Tuning a nanobody against a helix-turn-helix regulator

The starting design is a 125-residue nanobody with no reliably predicted position on its target, a helix-turn-helix transcriptional regulator from Eubacteriales. None of these binders has been made or assayed; structures and binding outcomes alike are computed.

Target sequence: MDYKKLKGARVAKGFTQEDMAEKLDISTKTYNRKELGIVEFNRREIAELVKALDLTNDEAGEIFLI

Starting nanobody: QVQLQESGGGLVQAGGSLRLSCAASGGRITFRAMGWFRQAPGKEREFVAASNRSGDSTYYADSVRGRFTISRDNAKNTVYLEMNSLKPEDTAVYYCAADIFGTYYPDSEDQYLFWGQGTQVTVSS

The predicted pose of the binder on its target:
């Protein structure tokens, strides 16, 4: 996973980590650890990120398929 | 935001036919793999059929092979399941499933990121 690209996509949408944590139904602390690469996102959370960030196939591949 | 919407479920007599549709709407995503799973009351959800984007790779559970046909209309972002020679054992909620990366294991639920809400199919004797 390219955590820098994930952060970039979130910031480009104007979302805070708290906004993202709410969308994933997790704590902000947990989201921060996942965005830093300390803890992995599960498949449900990846689907929610693709929806929330309005990603294209190419963007999702660059973020999640590294 | 991207959503999967199933339609075409209903009640049909044994030996009859039914066509399910699953339309993908919203978002900027192209689904590389789409498929169908089903769940009868009190049973685990099971694989039915799957297709890659072009339709030249299709997969079927043994229980439906020869009776069901999966197809795609990529212009409409829709996958279809043509169900013929229906049996009471086909009674279930049918779920559309989709993935954006493709899949090496088309019959595994874990490969599919996106799921519809399901449509009921009931086959009476």
């Amino acid at each position: 996973m390219d955590y820098k690209k994930l952060k970039g996509a979130r910031v480009a949408k104007g979302f805070t980590q708290e906004d993202m944590a709410e969308k994933l139904d997790i704590s902000t602390k947990t989201y921060n650890r996942k965005e830093l690469g300390i803890v992995e996102f599960n498949r449900r959370e990846i689907a929610e990120l693709v929806k929330a960030l309005d990603l294209t196939n190419d963007e999702a591949g660059e973020i999640f398929l590294i | 935001q991207v959503q999967l919407q199933e339609s075409g479920g209903g009640l049909v007599q044994a030996g009859g036919s039914l066509r399910l549709s699953c339309a993908a709407s919203g978002g900027r995503i192209t689904f590389r793999a789409m498929g169908w799973f089903r769940q009868a009351p009190g049973k685990e959800r099971e694989f039915v059929a799957a297709s890659n984007r072009s339709g030249d790779s299709t997969y079927y559970a043994d229980s439906v092979r020869g009776r069901f046909t999966i197809s795609r209309d990529n212009a409409k972002n829709t996958v279809y399941l043509e169900m013929n020679s229906l049996k009471p054992e086909d009674t279930a909620v049918y779920y559309c499933a989709a993935d954006i990366f493709g899949t090496y294991y088309p019959d595994s639920e874990d490969q599919y990121l996106f799921w519809g809400q399901g449509t009921q199919v009931t086959v009476s004797s």

Residues are numbered sequentially along each chain, not by an antibody scheme. Every mutation is in the binder, and each mutant is built from and compared with the baseline, the best design so far.

Problem: Is S108R predicted to weaken or strengthen binding to the target?

Solution: Neither; predicted binding is about steady, and the starting design remains the baseline. A small polar side chain in CDR3 becomes long and positive, but neither version settles on the target, so there are no contacts to compare.

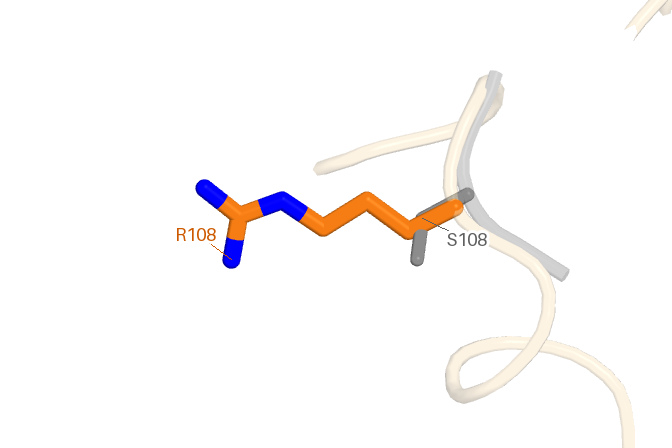
S108R, with the old side chain gray and the new one orange; target residues, blue in these close-ups, are too distant to appear here. Only one of the repeated predictions is pictured each time, with dashes for its possible hydrogen bonds; the discussion ignores those that don't recur across predictions.

Problem: Which direction does predicted binding move with R28K+I29F+T30F+Q111G?

Solution: Downward, so the mutant is dropped. CDR1 exchanges one positive residue for another and gains two aromatic rings, while CDR3 loses an amide side chain. The binder's placement stays uncertain, and no single mutation can be blamed.

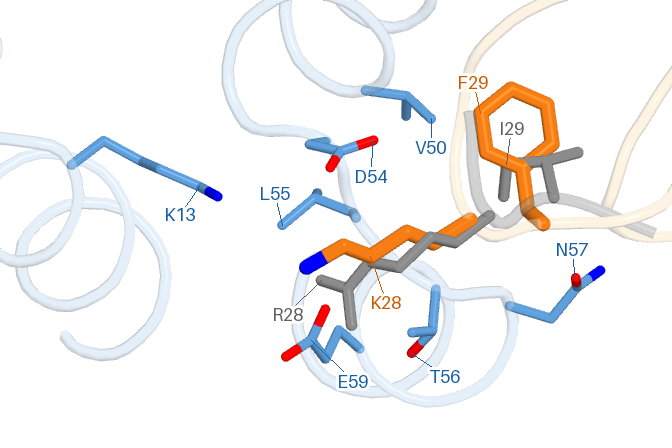
R28K and I29F with target Lys13, Val50, Asp54, Thr56, Asn57 and Glu59.

Problem: Predict the outcome of T30I+R32K+S57R+L113F on complex formation.

Solution: Complex formation is predicted to be strongly favoured, and this mutant becomes the baseline. The binder now has a defined site. In CDR3, its Phe113 lies against target Arg43, Arg44 and Ala47, where a flat ring plausibly suits the alanine methyl and the arginines' hydrocarbon stems. In CDR1, its Ile30 makes a backbone hydrogen bond to target Asn57. Binder Lys32 in CDR1 and Arg57 in CDR2 make no lasting contact. The four mutations arrive together, so none earns sole credit.

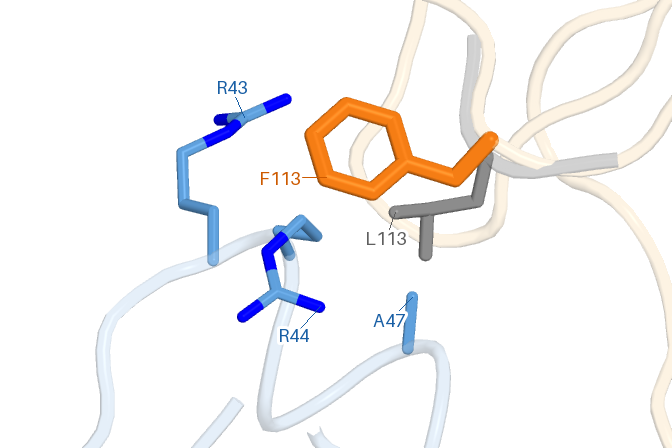
L113F with target Arg43, Arg44 and Ala47, the old binder laid onto the new pose.

Problem: True or false: the R28N+I29N+F101P+F114I mutant is predicted to bind less tightly than the baseline.

Solution: True, far less tightly. In the baseline, binder Arg28 hydrogen-bonds to target Asp54, touches Thr56 and forms a salt bridge with Glu59, while binder Ile29 rests against target Val50 and Asn57. In CDR3, Phe101 covers target Arg43, Ile46 and Ile66, and binder Phe114 meets target Ala47 and Lys51. The mutant has no settled position, probably because both loops lose useful side chains at once.

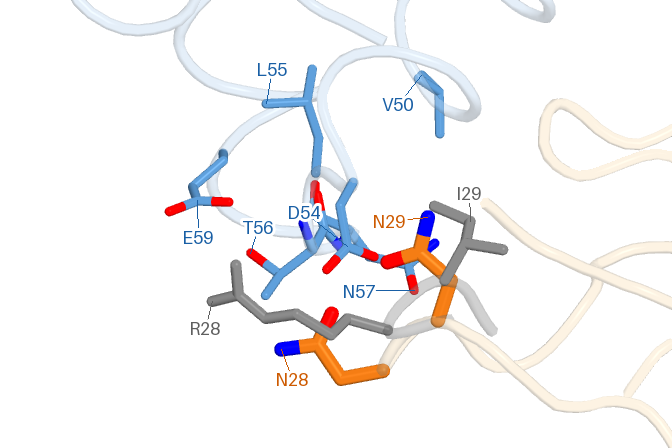
R28N and I29N laid onto the baseline pose, near target Val50, Asp54, Thr56, Asn57 and Glu59.

Problem: Is I29L expected to weaken or strengthen binding?

Solution: It greatly weakens predicted binding. Binder Ile29 sits against target Val50 and Asn57, and with leucine the nanobody no longer docks reliably. The two residues are equal in size and similarly hydrophobic, which suggests that isoleucine's branching close to the backbone matters here.

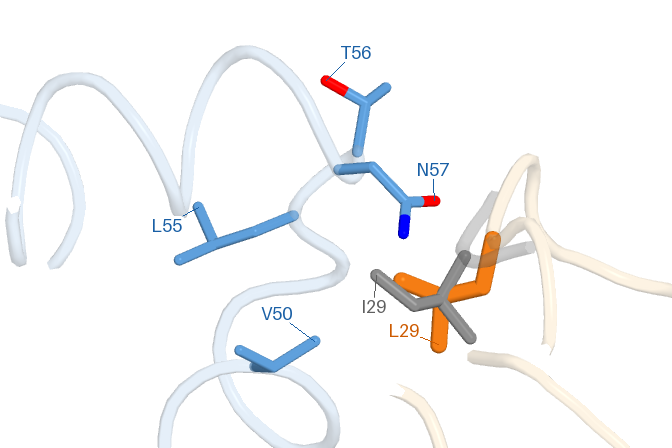
I29L beside target Val50, Leu55, Thr56 and Asn57.

Problem: Which way does modelled binding move with R28L+I29V+F101M+F114R?

Solution: Sharply downward, and no dependable placement remains. Binder Leu28 cannot form the salt bridge to target Glu59, and binder Val29 offers less surface to target Val50. Two CDR3 rings also disappear, with binder Arg114 bringing positive charge to a position that faces target Lys51. Any of these could contribute.

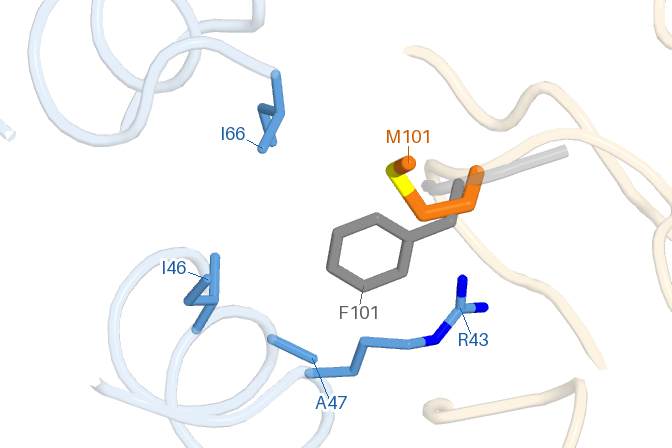
F101M laid onto the baseline pose, near target Arg43, Ile46, Ala47 and Ile66.

Problem: Predict how I29N affects complex formation.

Solution: Complex formation is predicted to be strongly disfavoured. A polar amide replaces the hydrocarbon lying against target Val50 and Asn57, and the binder's position becomes uncertain. Taken with I29L, this suggests that the site needs both nonpolar character and a particular shape.

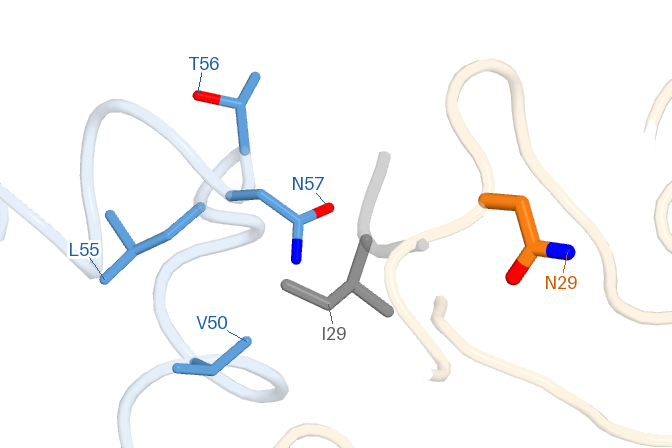
I29N laid onto the baseline pose, near target Val50, Leu55, Thr56 and Asn57.

Problem: True or false: the F113W mutant is expected to bind less tightly than the baseline.

Solution: True, by a wide margin. Binder Phe113 fits against target Arg43, Arg44 and Ala47, whereas the tryptophan version finds no clear seat. Being aromatic is apparently not enough, and the larger double ring may be too bulky for this helix surface.

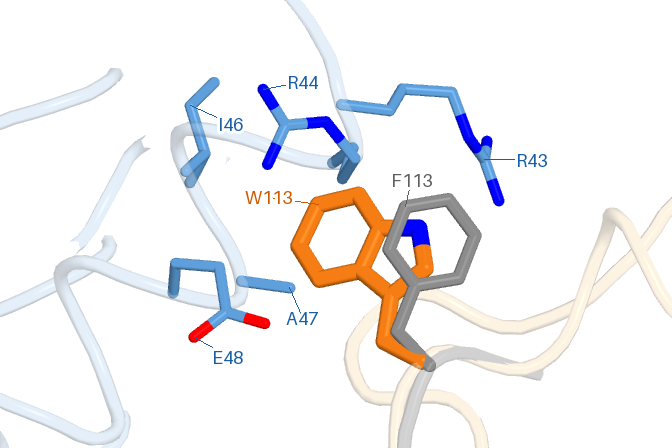
F113W laid onto the baseline pose, near target Arg43, Arg44, Ile46, Ala47 and Glu48.

Problem: Does I29L+F113L weaken or strengthen predicted binding?

Solution: It weakens it. Binder Leu29 keeps target Val50 but trades Asn57 for Thr56, and binder Leu113 keeps target Arg43 but trades Arg44 and Ala47 for Ile46. Binder Phe101 leaves target Arg43, Ile46 and Ile66 for Ala60. New contacts, from binder Val2 to target Lys51 and from the binder's Ile100 backbone to target Asn57, apparently do not compensate. The loss is smaller than with I29L alone, so the cost of that leucine seems to depend on the rest of the interface.

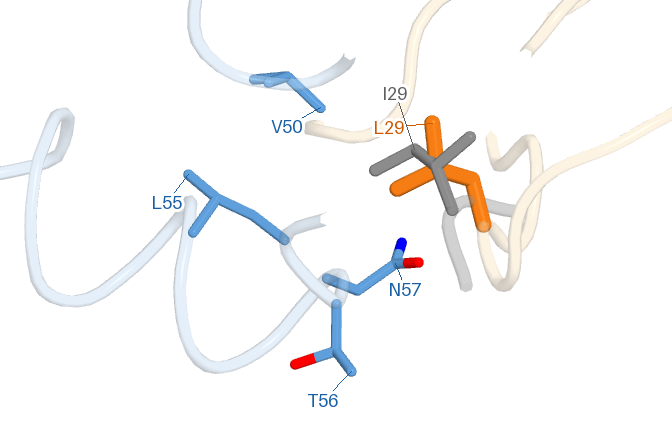
I29L with target Val50, Leu55, Thr56 and Asn57.

Problem: Which direction does computed binding move with F113L alone?

Solution: Downward. Binder Leu113 reaches only target Arg43, losing Arg44 and Ala47, and the nanobody shifts. Binder Val2, Ile29 and Ile100 pick up target Lys51, Thr56 and Asn57 respectively, but binder Phe101 again loses its patch. The ring at 113 seems to help hold other parts of CDR3 in place.

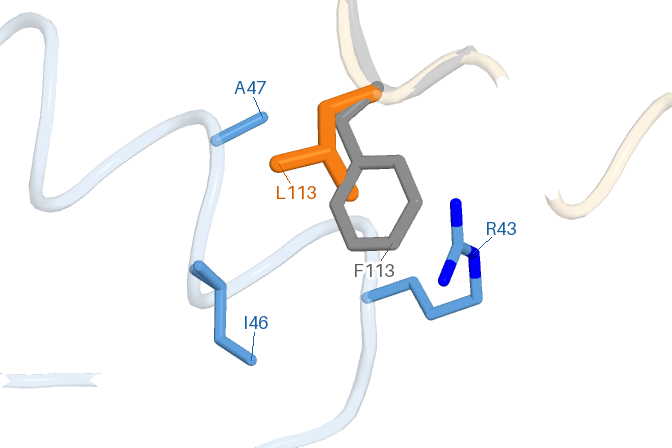
F113L with target Arg43, Ile46 and Ala47, the old binder laid onto the new pose.

Problem: Predict the effect of I29L+K32R+Q111R+F113L on complex formation.

Solution: Complex formation is predicted to be heavily disfavoured. The two leucines alone still allow a defined complex, but adding the arginines removes it. Binder Lys32 has no steady partner and Gln111 only grazes target Arg43. Repulsion between binder Arg111 and that arginine is plausible, though it is not isolated here.

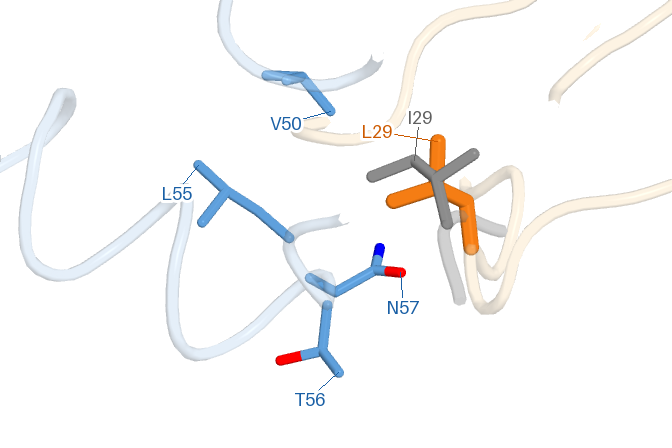
I29L near target Val50, Leu55, Thr56 and Asn57.

Problem: True or false: the F114D mutant is modelled as binding less tightly than the baseline.

Solution: True. Binder Asp114 still touches target Lys51 and forms a salt bridge with it, but loses the ring's contact with target Ala47. Binder Phe113 gives up target Arg43 and gains Glu48, while binder Val2 reaches target Lys51 and the binder's Gly102 backbone bonds to target Arg43. The charge pair seems a poor exchange for the ring's nonpolar surface.

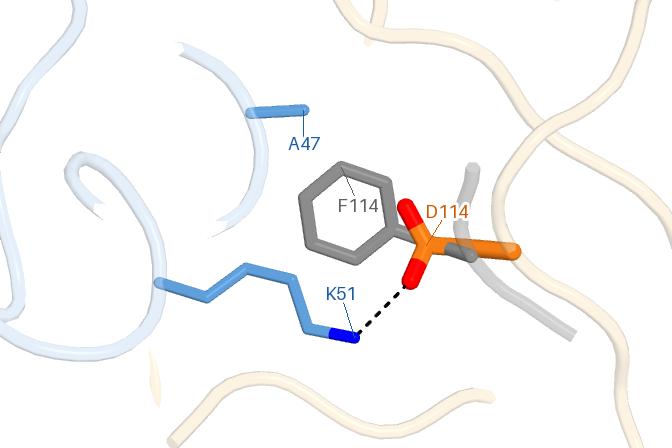
F114D beside target Ala47 and Lys51.

Problem: Is I30D predicted to weaken or strengthen binding?

Solution: It is predicted to weaken it severely, leaving the binder without a reliable placement. Binder Ile30 bonds to target Asn57 through its backbone, which aspartate also has, so the contact alone does not explain the loss. The new charge may disturb CDR1 or be repelled by the acidic stretch containing target Asp54 and Glu59.

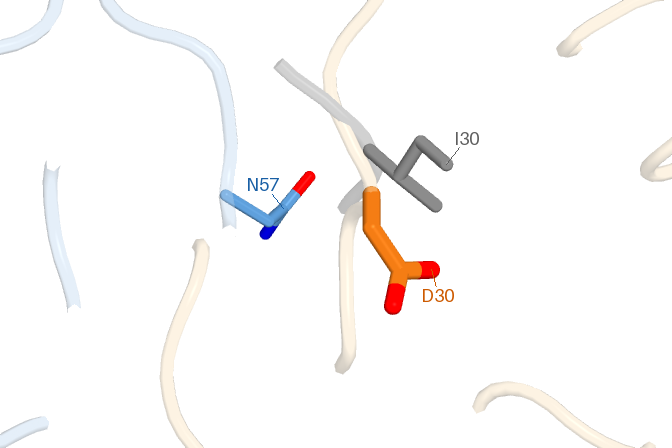
I30D laid onto the baseline pose, beside target Asn57.

Problem: Which way does predicted binding move with F113Q?

Solution: Steeply downward. A flexible polar side chain replaces the ring lying across target Arg43, Arg44 and Ala47, and no clear docking survives. Although the arginines are charged, this spot appears to prefer a nonpolar surface to a hydrogen-bonding partner.

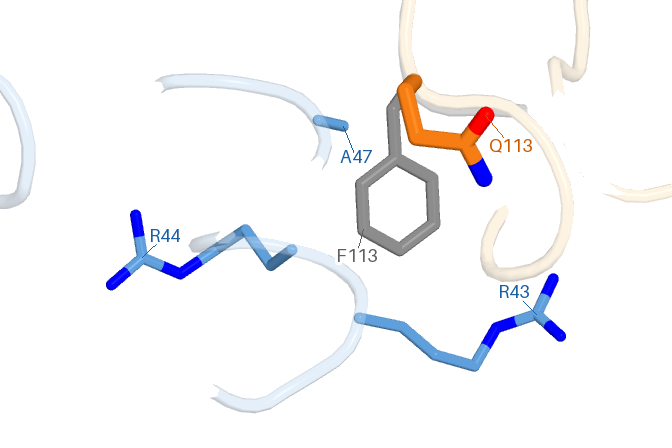
F113Q laid onto the baseline pose, near target Arg43, Arg44 and Ala47.

Problem: Predict the outcome of S108R on complex formation, this time in the current baseline.

Solution: Complex formation is predicted to be favoured, and S108R joins the baseline. Neither serine nor arginine at this CDR3 position touches the target consistently, so contacts do not explain the gain. The same mutation makes little difference in the starting design, showing that its effect depends on the surrounding sequence.

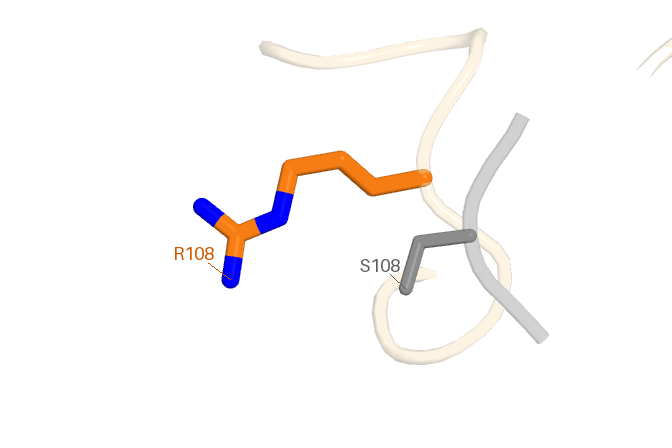
S108R, with no target residue close enough to draw.

Problem: True or false: the A33Y mutant is predicted to bind less tightly than the baseline.

Solution: False; predicted binding is roughly equal, and the baseline stands. Tyrosine adds a large ring to CDR1, but like alanine it makes no sustained contact with the target.

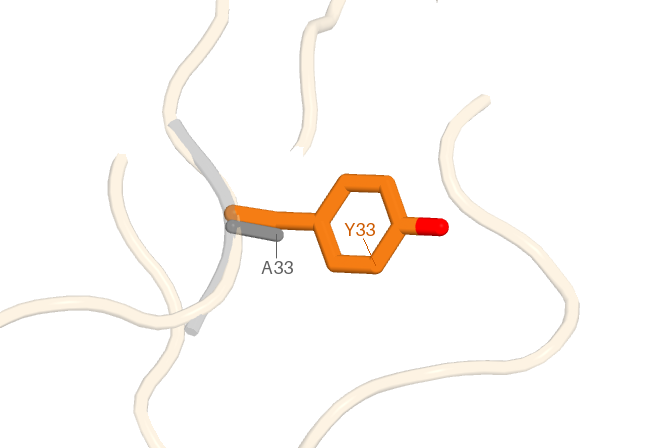
A33Y, with no target residue within drawing range.

Problem: Does A33Y+Y104E weaken or strengthen computed binding?

Solution: It strengthens it, and both mutations enter the baseline. Neither position has a steady target partner before or after. Elsewhere, binder Phe113 gains a backbone hydrogen bond to target Lys51, and binder Ile100 loses touch with target Ile66. Since A33Y alone changes little, Y104E in CDR3 appears responsible, by itself or together with it. The glutamate may adjust the loop or complement the target's positive charge from a distance.

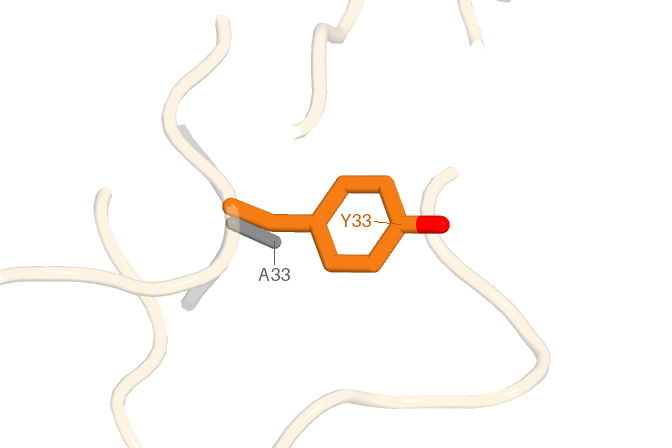
A33Y, with no target residue near enough to show.

Problem: Which direction does modelled binding move with I29H+Q111W?

Solution: Far downward, and the binder loses its defined position. Histidine puts a polar ring where binder Ile29 meets target Val50 and Asn57. Tryptophan removes the amide of binder Gln111, which in this baseline hydrogen-bonds to target Arg43. Either change could be costly.

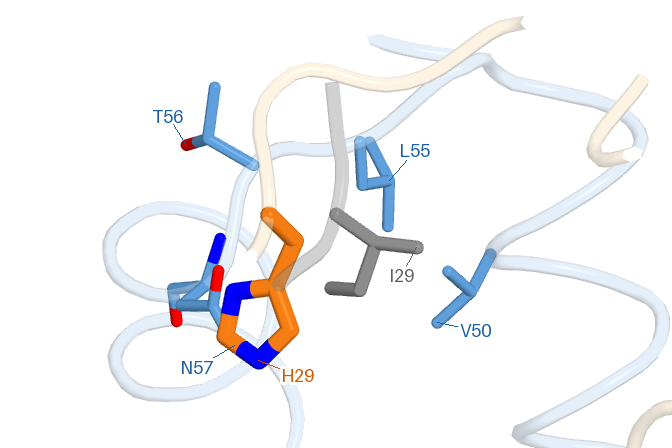
I29H laid onto the baseline pose, near target Val50, Leu55, Thr56 and Asn57.

Problem: Predict how F113L affects complex formation in the current baseline.

Solution: Complex formation is predicted to be strongly disfavoured. Binder Leu113 touches target Arg43, Ile46 and Ala47, but loses Arg44 and the backbone bond to Lys51. Binder Phe101 trades target Arg43 and Ile46 for Ala60 and Leu65. Binder Arg28 loses its backbone bond to target Asp54, although binder Ile100 gains one to target Asn57. Once more, removing this ring appears to unsettle contacts well beyond its own.

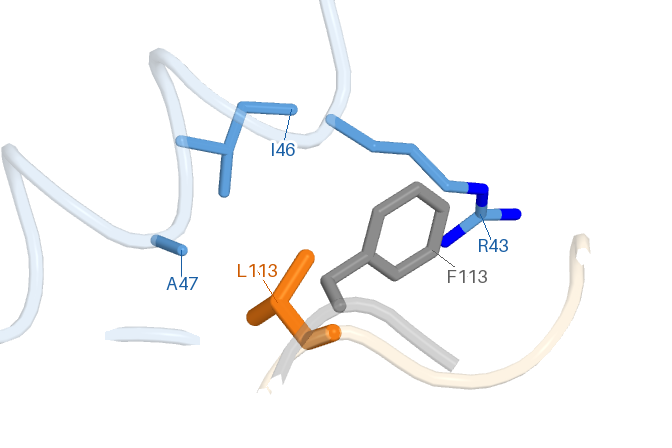
F113L near target Arg43, Ile46 and Ala47, the old binder laid onto the new pose.

The best design overall carries T30I+R32K+A33Y+S57R+Y104E+S108R+L113F. It has a confidently modelled interface and is predicted to bind far better than the starting nanobody.

Final sequence: QVQLQESGGGLVQAGGSLRLSCAASGGRIIFKYMGWFRQAPGKEREFVAASNRSGDRTYYADSVRGRFTISRDNAKNTVYLEMNSLKPEDTAVYYCAADIFGTEYPDREDQYFFWGQGTQVTVSS

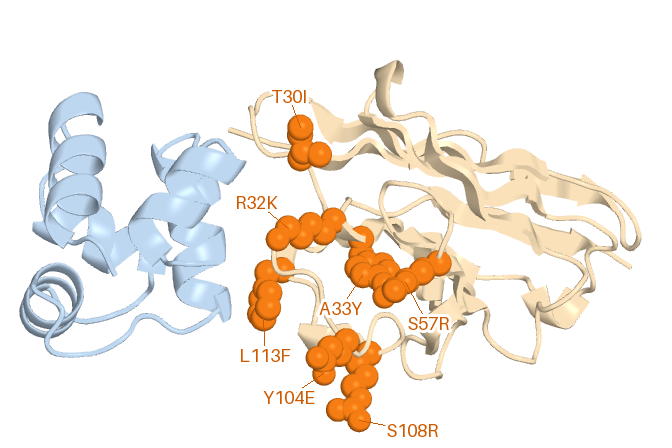
The final complex, with the target pale blue, the binder pale orange and side chains that differ from the start as orange spheres.

The predictions favour a binder that covers the target helix from Arg43 to Lys51 with phenylalanines from CDR3. Binder Phe113, against target Arg43, Arg44 and Ala47, has the clearest support, since leucine, glutamine and tryptophan each do worse. Binder Phe114 suits target Ala47 and Lys51 better than aspartate does. Binder Phe101 covers target Arg43, Ile46 and Ile66, and binder Gln111 hydrogen-bonds to target Arg43, though neither is mutated alone. From the framework, binder Gln1 also touches target Lys51.

In CDR1, the predictions favour Ile29 against target Val50 and Asn57, and binder Ile30 with its backbone bonded to target Asn57. Binder Arg28 supplies a positive partner for target Asp54 and Glu59, although its separate contribution is unknown. Away from direct contact, binder Arg108 helps, as does Glu104 alongside Tyr33. The changes to avoid are a reshaped or polar side chain at binder position 29, aspartate at 30 or 114, and a larger, smaller or polar replacement for the ring at 113.